# Changing a minibinder against a ribosomal protein acetyltransferase

The target was the ribosomal protein S18-alanine N-acetyltransferase from Hyphomicrobiales. The site centred on two strands and their connecting loop, where exposed hydrophobic side chains lay beside several acidic ones. A 63-residue minibinder met this surface mainly through its first helix, second strand and C-terminal tail. All structures and binding effects described here were predicted by computation, not measured.

Target sequence: MSLFDLFKKPGGPRIDPLSSDAASRMAAIHAASFARPWSTLEFERLLGERGVVGDGIFLGTATRPVGFVLSRTVLDEAEILTVAVAPEARGKGLSIPLLERHLDELSRRGVRTVHLEVEEDNQPAIALYRRFGFRETGRRQGYYQKPDGGRAAALTMAREL

Starting binder sequence: MIVDVVVVRFRERSLEALEAAIKEQYHFYLARGYRARSLKMRKEGDDWYGVMIFVLYEDRPKA

Predicted starting complex, target first:
């Protein structure tokens, strides 16, 4: 997404780097998105860690993100740790420009391969990642606990940048 | 909640060899559900050293 496109749509989304100031808001979004959310302290620690890259998506002039992505780099590789969009902002395609910008930023930093793990039953997330060129690289045994007491496998995926 | 921590130490004769060894262990532990938590590298004398920490969290699938 170019700066020109953002300028042409007043009140449209902005993607900016995150700092520890966003940790409380990220924890709130994460808690609305995942059964086992990460705490504000955990986000503060991650955002202060060298090699961790966080990008947020903001609407209009808002100073609090409505979605975010967080990755950790290891040499020329990275792992997406989590991606989340606030409930009030879902269904608007915001994860697409967010991930586009985030992957571009990782590439700019010299990352050549990006990894992630996603529950096999999370079809919306899997579809999103496939759209972004991620391909399955393996599966881990069914360690995700389902609400019905069963267990689901984790799907591991990767993309070259 | 953390349910396992693995510390891996490296000693190699070149930076290239160190990075290759690190990437091998990274892929090995990622395939097993761990996340890399830290990596430190240094040169001491003619050798390169590294320390890498992997963490397995309870909110990930486990055995």
């Amino acid at each position: 997404m170019s700066l020109f496109d953002l300028f042409k749509k007043p009140g449209g989304p902005r993607i900016d780097p995150l700092s520890s100031d966003a940790a409380s808001r990220m924890a709130a979004i994460h808690a609305a998105s995942f059964a086992r959310p990460w705490s504000t302290l955990e986000f503060e620690r991650l955002l202060g860690e060298r090699g961790v890259v966080g990008d947020g998506i903001f609407l209009g002039t808002a100073t609090r993100p409505v979605g975010f992505v967080l990755s950790r780099t290891v040499l020329d590789e990275a792992e997406i740790l989590t991606v989340a969009v606030a409930p009030e902002a879902r269904g608007k395609g915001l994860s697409i420009p967010l991930l586009e910008r985030h992957l571009d930023e990782l590439s700019r930093r010299g990352v050549r391969t990006v990894h992630l793990e996603v529950e096999e039953d999370n079809q919306p997330a899997i579809a999103l990642y496939r759209r972004f060129g991620f391909r399955e690289t393996g599966r881990r045994q069914g360690y995700y606990q389902k609400p019905d007491g069963g267990r689901a496998a984790a799907l591991t995926m990767a993309r070259e940048l | 909640m953390i349910v396992d921590v693995v510390v891996v130490r490296f000693r190699e004769r070149s930076l290239e060899a160190l990075e290759a060894a690190i990437k091998e262990q990274y892929h090995f532990y990622l395939a097993r559900g761990y996340r890399a938590r830290s990596l430190k590298m240094r040169k001491e004398g003619d050798d390169w050293y590294g320390v890498m920490i992997f963490v397995l969290y309870e909110d990930r699938p486990k055995a």

## Round 1: R32W

Binder R32, in the first helix, only grazed target R140. Replacing it with tryptophan was predicted to be damaging. No reliable binding pose emerged, and so faint an original contact did not explain why.

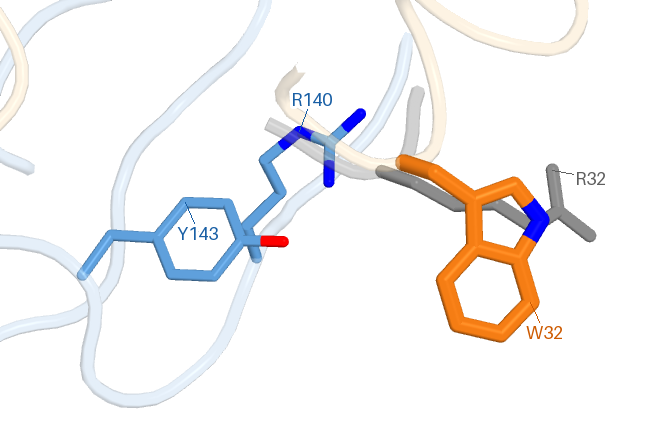
R32W near target R140 and Y143, with the old side chain gray, the new one orange and target residues blue. Here and below, any dashes link polar atoms that lie close in one sampled model; the discussion ignores those that don't recur across predictions.

## Round 2: Y57E

Y57, in the binder's tail, had no steady target contact and became glutamate. Predicted affinity was higher, and the change was kept. The glutamate found no steady partner either, but binder D59 gained a hydrogen bond to the target Q145 backbone, while binder P61 and A63 settled against target H30 and I80. The benefit probably came indirectly, through a repositioned tail.

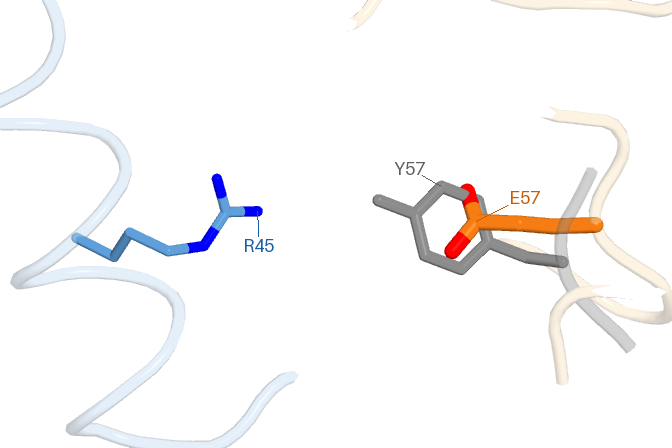
Y57E, shown with target R45.

## Round 3: M52V

Valine replaced M52, which reached from the binder's third strand to target V74. The variant was far inferior by the score and could not be placed confidently on the target. A short, branched side chain may have left a gap where the binder's core met the interface.

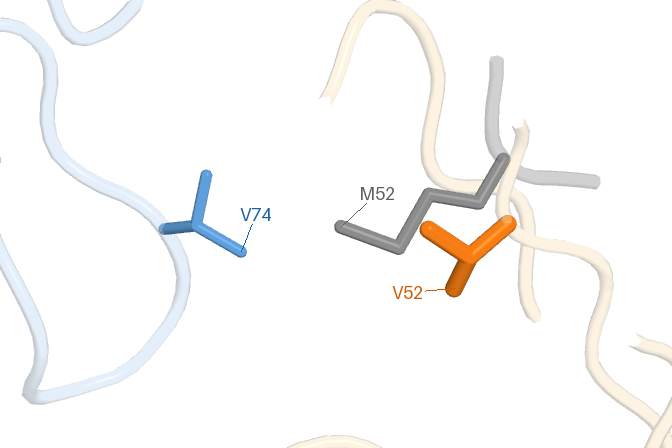
M52V beside target V74.

## Round 4: D59M

Tail residue D59, changed here to methionine, had formed a salt bridge with target R36 and a hydrogen bond to the target Q145 backbone. Predicted affinity was lower. Methionine lay against target R36 and Y144, but this packing apparently could not replace the two polar interactions.

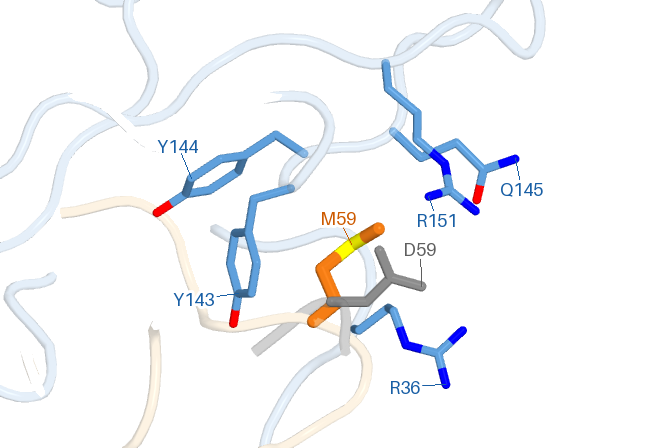
D59M with target R36, Y144 and Q145.

## Round 5: G33A

G33, in the loop after the binder's first helix, brushed target R140. Alanine here was predicted to be damaging. It contacted target R140 and Y143, but binder R35 lost its packing and hydrogen bond with target L81. The added methyl group may have displaced the start of the following strand.

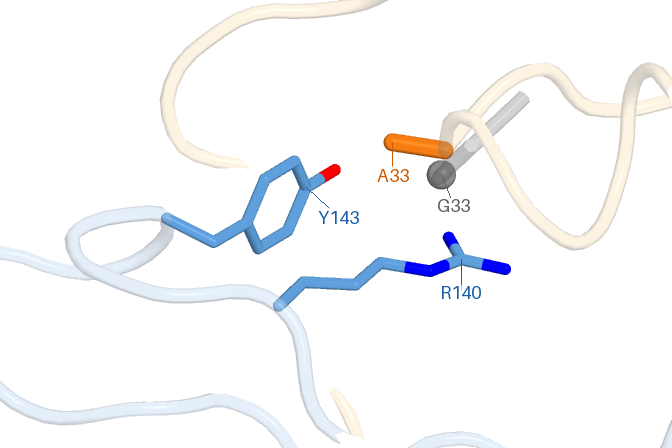
G33A with target R140 and Y143.

## Round 6: L39Y

On the binder's second strand, L39 rested against target L75. Tyrosine was predicted to be advantageous and was carried forward. It covered both target V74 and L75 and hydrogen-bonded to the L75 backbone. An aromatic ring bearing a hydroxyl probably suited this mix of hydrophobic side chains and accessible main chain.

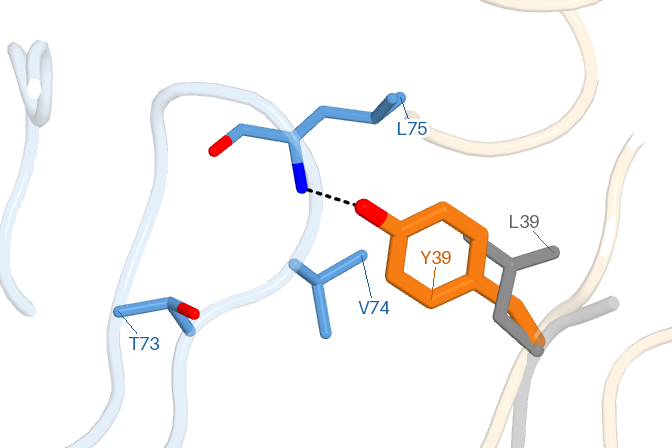
L39Y with target T73, V74 and L75.

## Round 7: K23T

Threonine replaced the binder's helical K23, which lay along target L75 and formed a salt bridge with target D76. Predicted affinity was much lower, and the model gave no dependable complex. Lysine offers a long hydrocarbon stem and a charged tip, and threonine probably could substitute for neither.

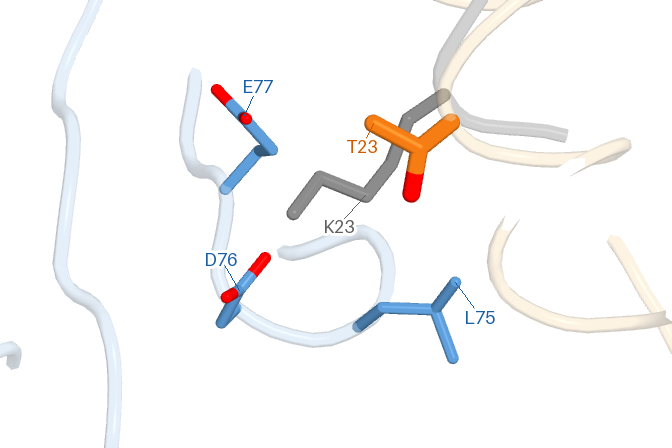
K23T with target L75, D76 and E77.

## Round 8: G33W, R35V, K62W and A63I

Four changes came together: G33W, R35V, K62W and A63I. Binder G33 had scarcely met the target, whereas R35 and K62 formed salt bridges with target E79 and E117. The terminal A63 sat against target I80 and Y129, its backbone bonded to that of target E117.

The combination was far inferior by the score. Binder W33 gained packing around target R140, but both salt bridges disappeared and I63 shifted to target F34. Lost polar anchors were a plausible cause, though no single change could be blamed.

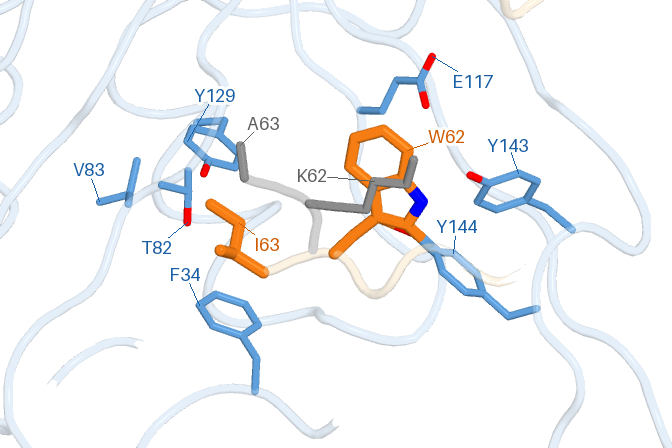
K62W and A63I with target F34, E117, Y129 and Y144.

## Round 9: H27R

H27, on the binder's first helix, hydrogen-bonded to target E77. With arginine there, predicted affinity was higher, making this the best design so far. R27 formed a salt bridge with the same glutamate, and binder Y26 gained a hydrogen bond to the target E79 backbone. A full positive charge likely suited this acidic patch better than a mostly neutral histidine.

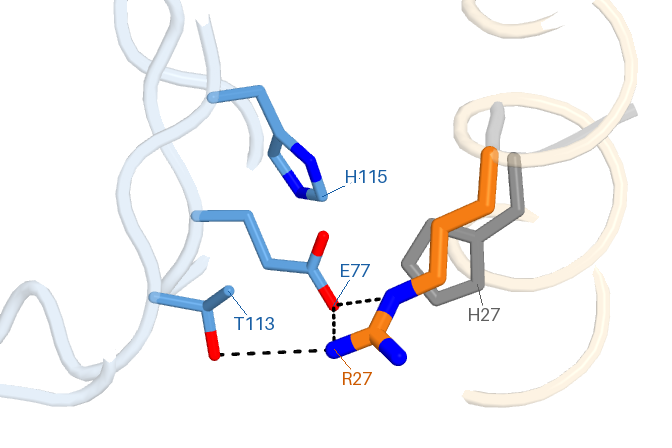
H27R with target E77, T113 and H115.

## Round 10: Y26T, R35F, R60F and A63N

This round combined Y26T, R35F, R60F and A63N. Binder Y26 had touched target V74, E77 and E79, and R35 had paired with target E79. In the tail, R60 skimmed target Y144, while A63 nestled among target I80, L116 and Y129.

The set was predicted to be severely damaging. Binder F60 reached target W38 and N63 made several hydrogen bonds, but both links to target E79 vanished, as did the hydrogen bond from binder Y39. These losses probably outweighed the gains, although the four effects could not be separated.

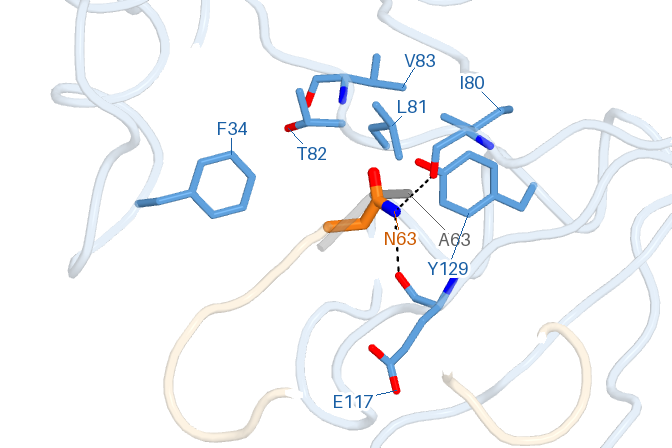
A63N with target I80, V83, E117 and Y129.

## Round 11: K62R

Tail residue K62 paired with target E117, close to the like-charged target R140. Arginine was predicted to be tolerated, with essentially no difference, so lysine stayed. The salt bridge and the nearby positive charge both persisted, suggesting that either basic residue served here.

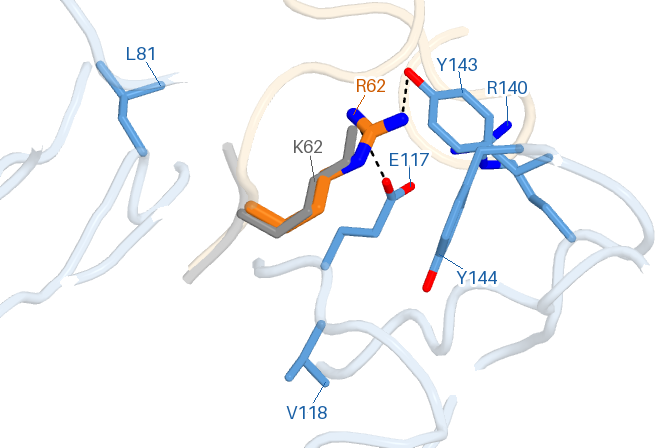
K62R with target E117 and R140.

## Round 12: A36L

Leucine replaced A36, a second-strand binder residue whose backbone hydrogen-bonded to target R72. Predicted affinity was far lower. Leucine kept that bond and added contact with target V74, but binder Y39 lost its bond to the target L75 backbone. The extra bulk may have wedged the strand out of position.

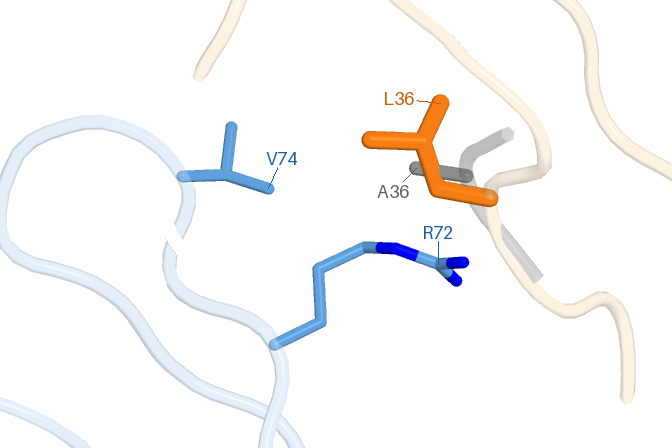
A36L with target R72 and V74.

## Round 13: I22V

Binder I22, in the first helix, leaned on target L75. Trimming it to valine was predicted to be strongly damaging. Valine still touched that leucine, but binder M41 no longer did, and the Y39 hydrogen bond was lost. One missing carbon apparently unsettled the whole cluster.

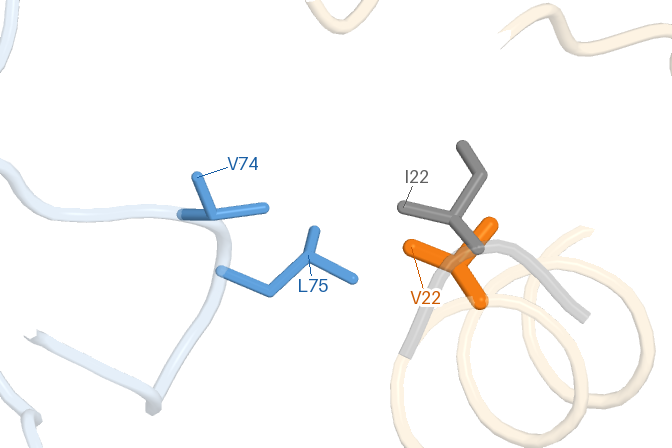
I22V with target V74 and L75.

## Round 14: R27Y

Binder R27, the salt-bridge partner of target E77, became tyrosine. The result was inferior by the score. Tyrosine hydrogen-bonded to that glutamate and touched target H115, while binder Y26 lost its bond to the target E79 backbone. As with histidine, a neutral hydrogen bond seemed to be worth less than a charge pair.

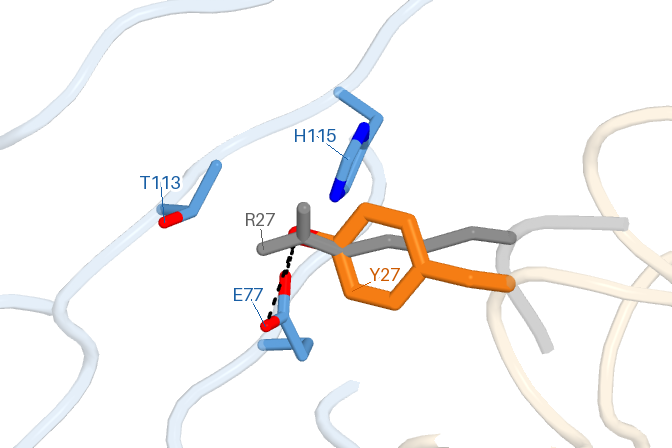
R27Y with target E77 and H115.

## Round 15: A63Y

Tyrosine replaced the binder's terminal A63, which fitted against target I80, L116 and Y129 and bonded backbone to backbone with target E117. Predicted affinity was lower. The new residue touched target F34 and bonded through its backbone to target Y129, but gave up the original packing and backbone pairing. The ring was probably too large for the recess.

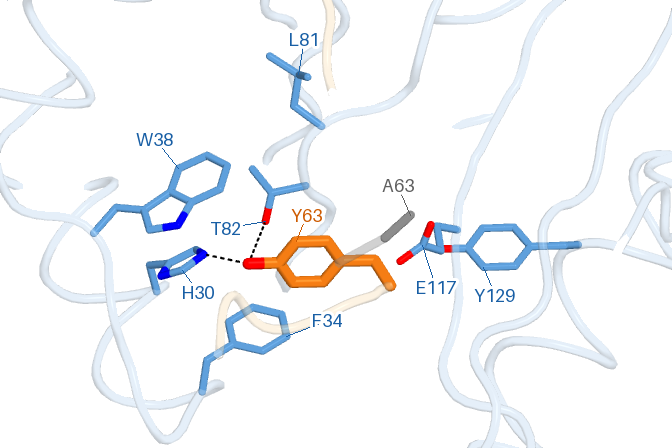
A63Y with target F34, E117 and Y129.

## Round 16: Y39L

Binder Y39, which covered target V74 and L75, was returned to leucine. The reversal was predicted to be damaging. Leucine retained only the packing against target L75, supporting the inference that tyrosine's broader coverage and hydrogen bond mattered.

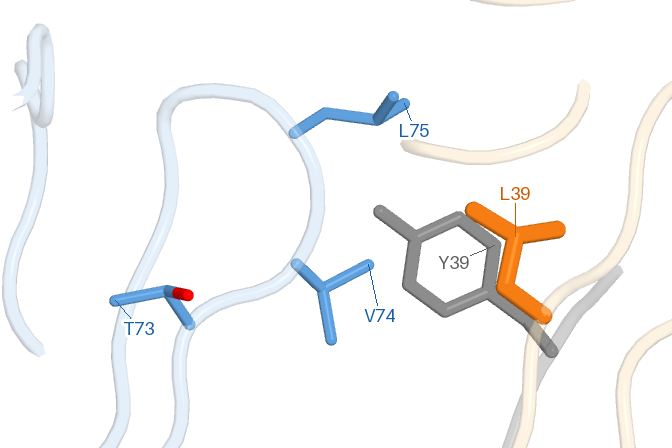
Y39L with target V74 and L75.

## Round 17: E19K, R35E, E58P and K62R

The changes were E19K, R35E, E58P and K62R. Binder E19 had touched target L75 from the helix, and R35 had paired with target E79 from the strand. In the tail, E58 grazed target R36 and K62 paired with target E117.

Together they were superior by the score to the best design so far, and all four were kept. Binder K19 still touched target L75, and P58 had no steady contact. Binder E35 now paired with target R72, R62 bridged target E79 and E117, and R60 gained a salt bridge to target E42. Since K62R alone had made no difference, reversing the charge at position 35 may have freed target E79 for it, but no variant isolated the source of the gain.

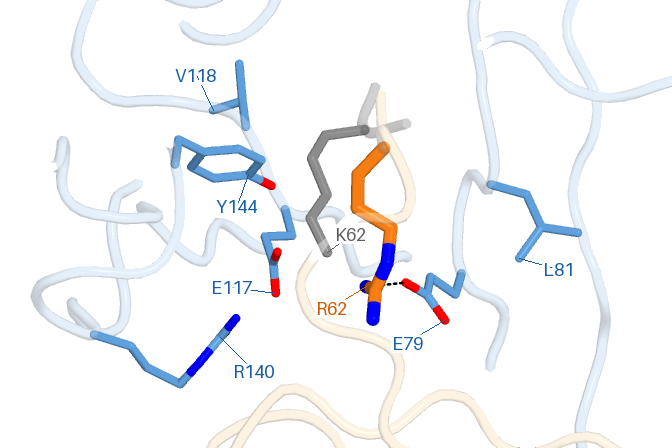
K62R with target E79, E117 and R140.

## Round 18: A63I

Isoleucine was tried alone at binder A63, which touched target I80 and Y129 and paired with the target E117 backbone. Predicted affinity was lower, so alanine remained. Isoleucine added contact with target L116 but lost the backbone pairing, again suggesting that bulk kept the terminus from seating.

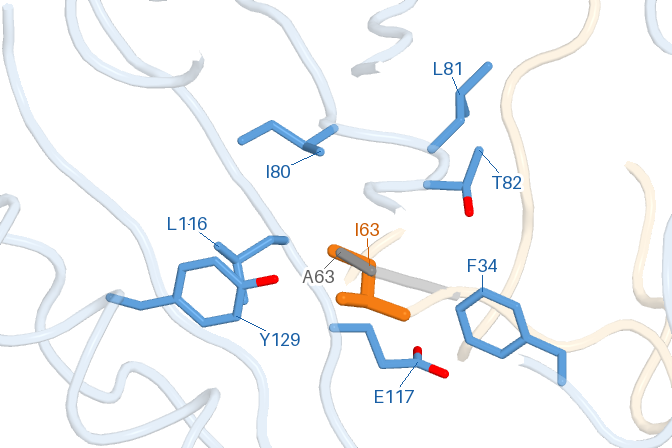
A63I with target I80, L116, E117 and Y129.

## The final design and what the predictions favored

The best design came from round 17 and was far superior to the start by the score. It carried E19K, H27R, R35E, L39Y, Y57E, E58P and K62R.

Final binder sequence: MIVDVVVVRFRERSLEALKAAIKEQYRFYLARGYEARSYKMRKEGDDWYGVMIFVLEPDRPRA

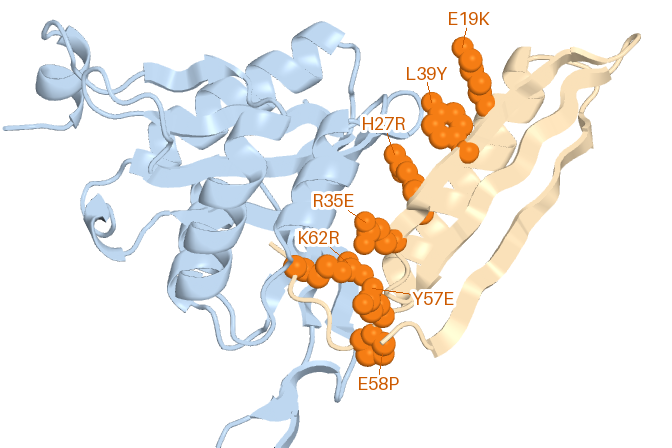
The final complex, with the target pale blue, the binder pale orange and side chains that differ from the start as orange spheres.

The predictions favored a close hydrophobic fit around target V74 and L75, with isoleucine at binder position 22, tyrosine at 39 and methionine at 52, although M52 made no steady target contact in the final model. Binder Y26 and M41 also covered this patch, but neither was changed alone.

Around that patch, they favored complementary charges: binder K23 for target D76, R27 for target E77, D59 for target R36, and a basic residue at 62 for target E117. Glutamate at 35, facing target R72, was supported only as part of a combination, and glutamate at 57 seemed to help indirectly.

Small residues were preferred at binder positions 33, 36 and 63. The predictions argued against enlarging these, placing tryptophan at 32, shortening the hydrophobic side chains at 22 and 52, or trading salt bridges and hydrogen bonds to the target backbone for extra packing.